# Reshaping a Nanobody Against a Helix-Turn-Helix Protein

The surface this nanobody covers combines a proline- and valine-rich loop with helices bearing tyrosines, glutamates and lysines. It belongs to a helix-turn-helix protein from Sphingobacterium.

Target sequence: MEENQSCRCLGQPSESKGCQHHCWFVFLESLKKEILDCKTEIKDLICRKIPDPPVVLVNSKEVCEYAAIAPKTLYRCEKKNMISYHSRTSKGKLYRYEDMVKLKKIYHNLPD

Starting nanobody: EVQLVESGGGLVQAGGSLRLSCVASGINIERNLMAWYRQPPGNERDWVATITMFRIQYADSVKGRFTVSRDNAKNTLYLQMNSLEPEDTATYYCWDYYNNIWGQGTLVTVSS

The predicted pose of the binder on its target:
Amino acid sequence: MEENQSCRCLGQPSESKGCQHHCWFVFLESLKKEILDCKTEIKDLICRKIPDPPVVLVNSKEVCEYAAIAPKTLYRCEKKNMISYHSRTSKGKLYRYEDMVKLKKIYHNLPD
Amino acid sequence: EVQLVESGGGLVQAGGSLRLSCVASGINIERNLMAWYRQPPGNERDWVATITMFRIQYADSVKGRFTVSRDNAKNTLYLQMNSLEPEDTATYYCWDYYNNIWGQGTLVTVSS
Repeated sequence: MEENQSCRCLGQPSESKGCQHHCWFVFLESLKKEILDCKTEIKDLICRKIPDPPVVLVNSKEVCEYAAIAPKTLYRCEKKNMISYHSRTSKGKLYRYEDMVKLKKIYHNLPD
Repeated sequence: EVQLVESGGGLVQAGGSLRLSCVASGINIERNLMAWYRQPPGNERDWVATITMFRIQYADSVKGRFTVSRDNAKNTLYLQMNSLEPEDTATYYCWDYYNNIWGQGTLVTVSS
């Protein structure tokens, strides 16, 4: 995003003699950003070759059944940030299946 | 260690049927999220079906033709494929969401 357009030190602007150290810093920061952006793009390309799993959502009753907890216990777990819902519909809260599995392990102190 | 082994693939004519098996070890498939994926030649892996403790979901392209089931005593996941079409030609994989483990795959070829 930040182009070297506002400072021409990369092209060595002769009119700003005191700019030379500042332009070197701007160049280094621009280079760091380009390297980070390239790393991110490579990471994204690699991730795109591995298909994302479909999102599997479960409702509050299913969470309680799976984790063997009462509805008020699920409420308390939410307040303690032990689980957060993924989305809310007119029929209630929906949770990710993976978060439900983690909740059962955490609540019952089960090994990983 | 968790291990998934698919079998049952082969050559079949259009309109035919095959049943694939995925034998799991090191996990209990009953309470886990398991899935079938397929990778057509030269393409990325596509989601086929997901089975959880509570429900089974199918991709629209296979709905009504493919059926997922499991045998908890044998810790085995099945994919019954009916009314096969040439477009179903792919390597089929089972997938364990919890451990992010894939089987080696089994090739299904559907000829005209």

All structures and binding outcomes here are computed, and none has been measured. Numbering runs sequentially along each chain, without an antibody scheme. Mutations always refer to the binder, and each variant is built on the current lead, initially the starting nanobody.

## 1. L33F+Y97S+Y98D

Problem: Predict the consequence of L33F+Y97S+Y98D for target engagement.

Solution: Probably little change, so the current lead stays. In CDR1, Phe33 adds contact with target Pro53. In CDR3, Ser97 loses target Glu98, while Asp98 trades target Val101 and Lys105 for hydrogen bonds to target Tyr66 and Tyr97. Gains and losses may cancel.

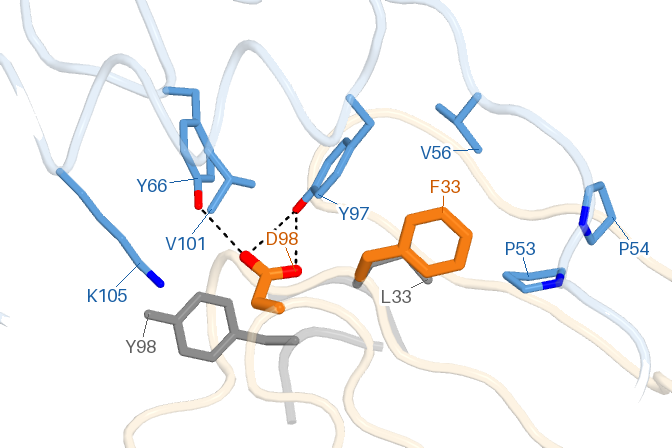
Y98D and L33F (old side chains gray, new orange) near target Pro53, Tyr66 and Tyr97 (blue). In every panel, a dashed line is a polar contact in that particular model; some don't hold up in repeat predictions, and the text doesn't count them.

## 2. M53H+F54E

Problem: Does M53H+F54E tend to improve or spoil predicted binding?

Solution: It spoils it badly, leaving no reliable pose. In CDR2, Met53 rests against target Tyr66, and Phe54 against target Val58, Glu62, Tyr97 and Met100. A glutamate plausibly suits neither those nonpolar groups nor the acidic Glu62, though His53 may share the blame.

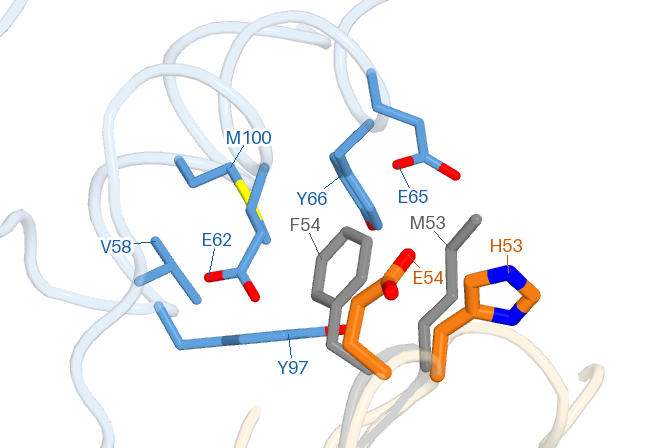
F54E and M53H laid onto the earlier pose, near target Glu62, Tyr66 and Met100.

## 3. T50M

Problem: Where does T50M land relative to the current lead?

Solution: Below it in predicted binding. CDR2's Thr50 only grazes target Val56, and with methionine the placement becomes uncertain. The longer side chain may not fit, but so faint a contact explains little.

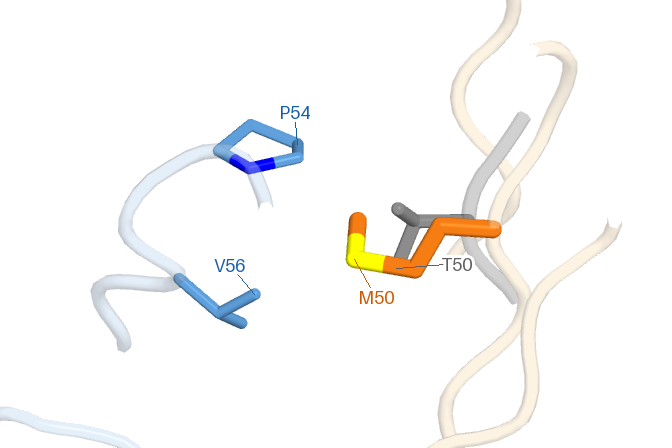
T50M beside target Pro54 and Val56.

## 4. F54R

Problem: True or false: F54R is predicted to weaken binding.

Solution: True, and by a wide margin, with no dependable pose. Arginine could in principle pair with target Glu62, but that apparently cannot replace an aromatic ring against target Val58, Tyr97 and Met100.

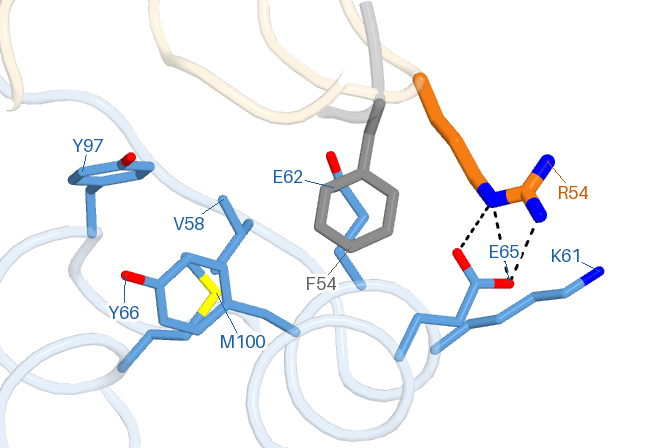
F54R among target Val58, Glu62, Tyr97 and Met100.

## 5. R31Q

Problem: What should R31Q do to target engagement?

Solution: Probably strengthen it, and this variant becomes the current lead. CDR1's Arg31 sits near target Lys104, positive against positive. Neutral Gln31 hydrogen-bonds to that lysine while retaining contact with target Tyr66 and Tyr97. Replacing repulsion with a hydrogen bond likely explains the gain.

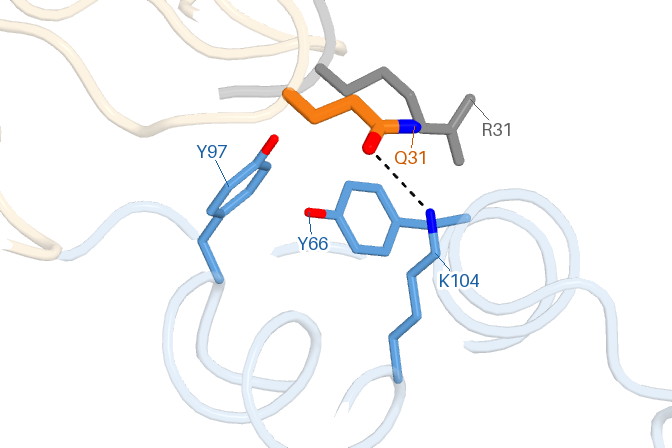
R31Q with target Tyr66, Tyr97 and Lys104.

## 6. L33V+F54Y

Problem: Is L33V+F54Y expected to help or harm binding?

Solution: To harm it greatly, with no convincing pose. Valine may fall short of target Tyr97, which Leu33 touches, and tyrosine's hydroxyl may sit poorly where Phe54 meets target Val58 and Met100. Either could be responsible.

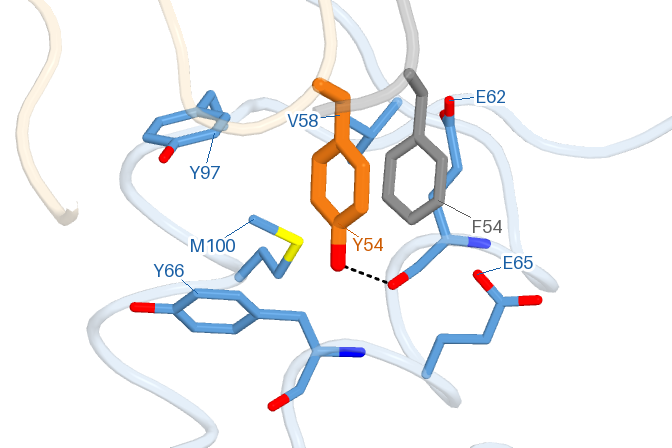
F54Y near target Val58, Glu62 and Met100.

## 7. F54W+Y98N

Problem: Where does F54W+Y98N fall against the current lead?

Solution: Above it in predicted binding, so both mutations carry forward. Trp54 keeps most of phenylalanine's contacts and adds a hydrogen bond to target Glu65, presumably through its ring NH. Asn98 gives up tyrosine's contact with target Val101 and Lys105 and hydrogen-bonds to target Tyr66 and Tyr97. The credit cannot be divided between them.

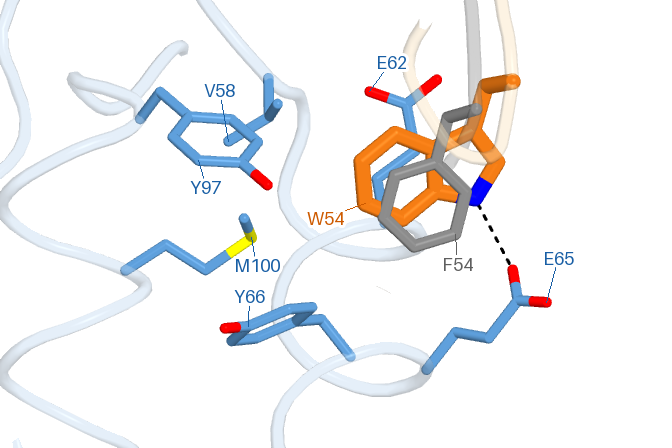
F54W among target Val58, Glu62, Glu65, Tyr66 and Met100.

## 8. Q57M

Problem: True or false: Q57M weakens predicted binding.

Solution: False; it hardly shifts, and the mutation is not kept. Glutamine and methionine alike only brush target Val56 from CDR2, so extra hydrophobicity seems to have little to act on.

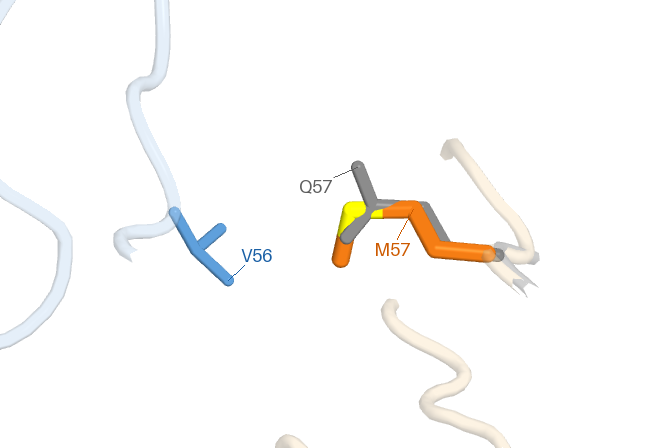
Q57M beside target Val56.

## 9. L33F+Y97W

Problem: Predict how L33F+Y97W affects target engagement.

Solution: Probably very little, leaving the current lead in place. Phe33 again reaches target Pro53, but Trp97 loses that proline and the hydrogen bond to target Glu98. Binder Asn98 also lets go of target Tyr97. The larger rings seem merely to redistribute contact.

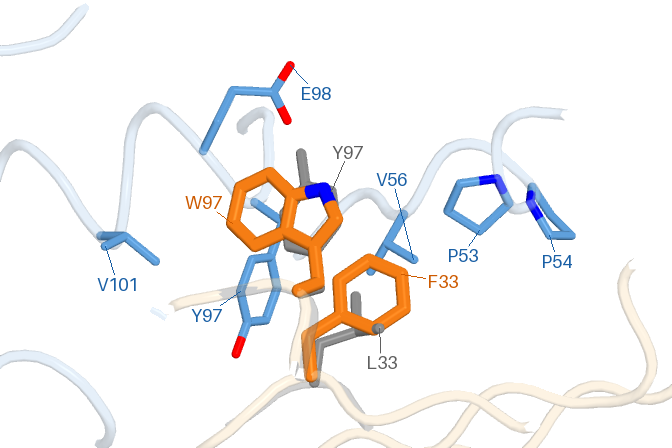
L33F and Y97W near target Pro53, Val56, Tyr97 and Glu98.

## 10. L33M+R55P+N98F

Problem: Does L33M+R55P+N98F improve or spoil binding in the model?

Solution: It spoils it severely. In CDR2, Pro55 touches target Val56 but forfeits arginine's salt bridge to target Glu62 and hydrogen bond to the target Leu57 backbone. Met33 and Phe98 make nonpolar contacts without their predecessors' hydrogen bonds, and binder Gln31 loses its partners. Added packing apparently cannot repay these combined losses.

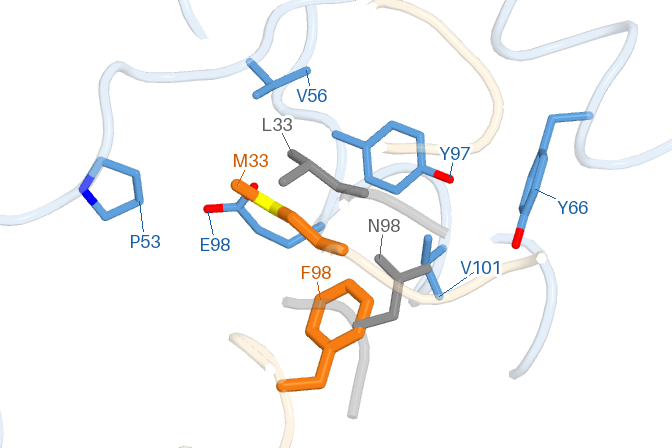
N98F and L33M near target Val56, Tyr66, Tyr97 and Val101.

## 11. T52R+R55T+Y97S

Problem: Where does T52R+R55T+Y97S stand relative to the current lead?

Solution: Far below it in predicted binding, with no trustworthy pose. Thr55 cannot form arginine's salt bridge, and Ser97 removes a ring touching target Pro53 and Tyr97. Bulky Arg52 may also crowd CDR2 where threonine skims target Val56. No single cause is isolated.

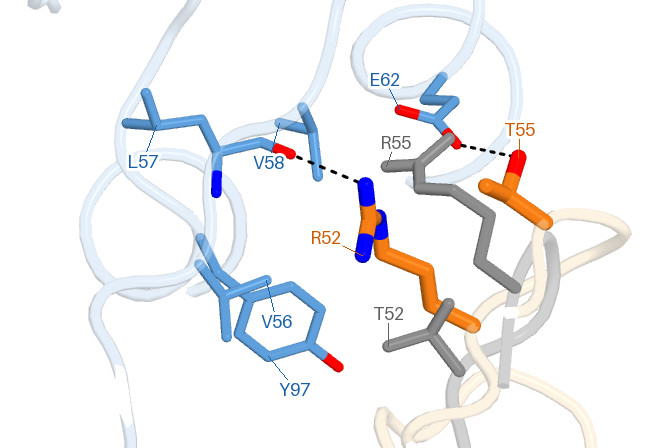
T52R and R55T near target Val56, Leu57 and Glu62.

## 12. I56T+Q57M+Y97Q

Problem: True or false: I56T+Q57M+Y97Q makes a weaker predicted binder.

Solution: False, it makes a stronger one, and all three mutations enter the current lead. CDR2 position 56 has no stable target contact before or after, and Met57 lightly brushes target Pro54, Val55 and Val56. Gln97 exchanges tyrosine's packing and its hydrogen bond to target Glu98 for glancing contact. These contacts do not explain the gain.

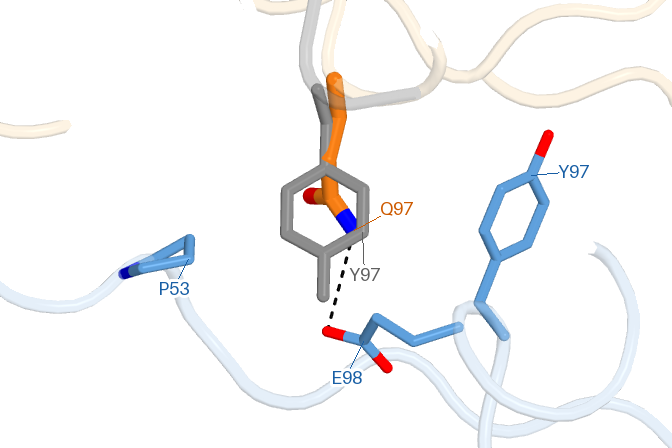
Y97Q near target Pro53, Tyr97 and Glu98.

## 13. N98Q

Problem: What consequence should N98Q have for target engagement?

Solution: Probably weaker engagement. Gln98 still hydrogen-bonds to target Tyr66 and now touches target Val101, but loses both the hydrogen bond and the packing with target Tyr97. An extra methylene seems to carry the amide out of position.

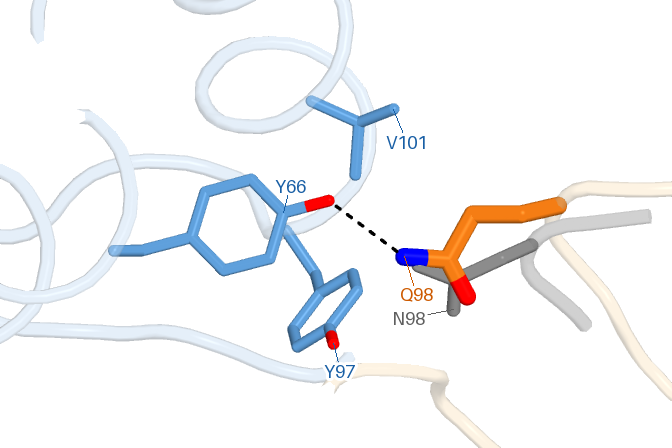
N98Q with target Tyr66, Tyr97 and Val101.

## 14. T52N

Problem: Does T52N tend to raise or lower predicted binding?

Solution: It seems to do neither, so Thr52 stays. Both small polar side chains merely skim target Val56 and Tyr97, suggesting that little depends on the choice between them.

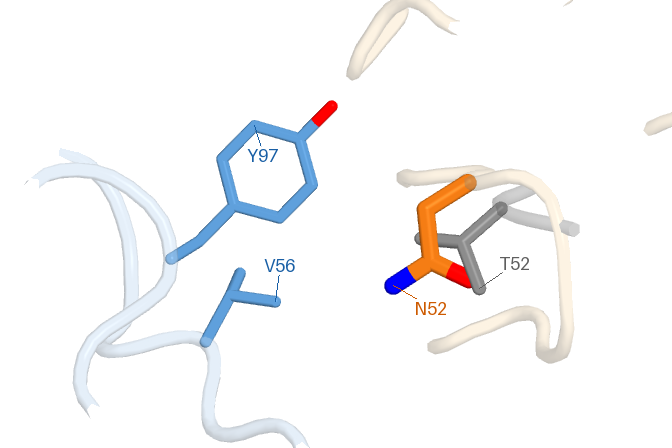
T52N beside target Val56 and Tyr97.

## 15. N98S

Problem: Where does N98S land against the current lead?

Solution: Below it in predicted binding. Ser98 loses asparagine's hydrogen bonds to target Tyr66 and Tyr97, keeping only faint contact with the latter. Serine is probably too short to link the two.

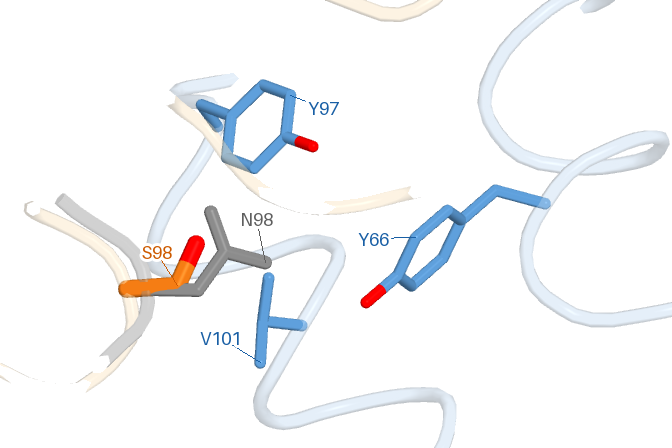
N98S with target Tyr66, Tyr97 and Val101.

## 16. N32L+R55N

Problem: True or false: N32L+R55N is expected to weaken binding.

Solution: True, drastically, and no credible pose emerges. CDR1's Asn32 only grazes target Tyr97, whereas Arg55 engages target Leu57 and Glu62. Losing arginine's reach and charge is the likelier cause, though Leu32 may contribute.

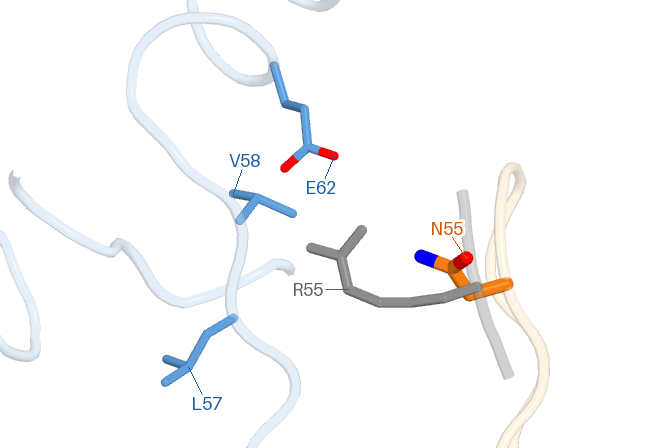
R55N near target Leu57, Val58 and Glu62.

## What the target asks of a binder

The best design is variant 12, carrying R31Q+F54W+I56T+Q57M+Y97Q+Y98N. Its modelled interface is confident, and its predicted binding is far better than the starting nanobody's.

Final nanobody: EVQLVESGGGLVQAGGSLRLSCVASGINIEQNLMAWYRQPPGNERDWVATITMWRTMYADSVKGRFTVSRDNAKNTLYLQMNSLEPEDTATYYCWDQNNNIWGQGTLVTVSS

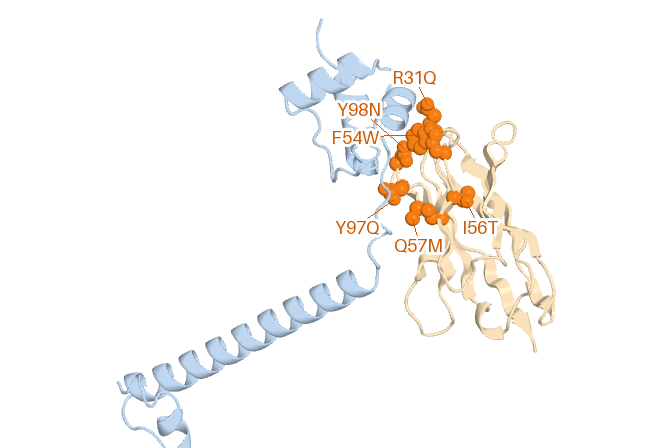
The final complex, with the target pale blue, the binder pale orange and the mutated side chains as orange spheres.

The predictions favor tryptophan or phenylalanine at binder position 54, against target Val58, Glu62 and Met100, with tryptophan also bonding to target Glu65. Next door they favor Arg55, paired with target Glu62 and the Leu57 backbone. Every variant replacing it fares far worse, though always alongside other mutations.

Around target Tyr66 and Tyr97, they favor neutral amides: glutamine at binder position 31, which also bonds to target Lys104, and asparagine at 98, the right length to link both tyrosines. Binder Leu33, Trp47 and Trp95 supply nonpolar cover for target Val56, Pro54 and Pro53 respectively, while binder position 97 tolerates varied side chains.

On these predictions, a binder should avoid charge at position 54, positive charge at 31, methionine at 50, glutamine or serine in place of Asn98, and the loss of Arg55.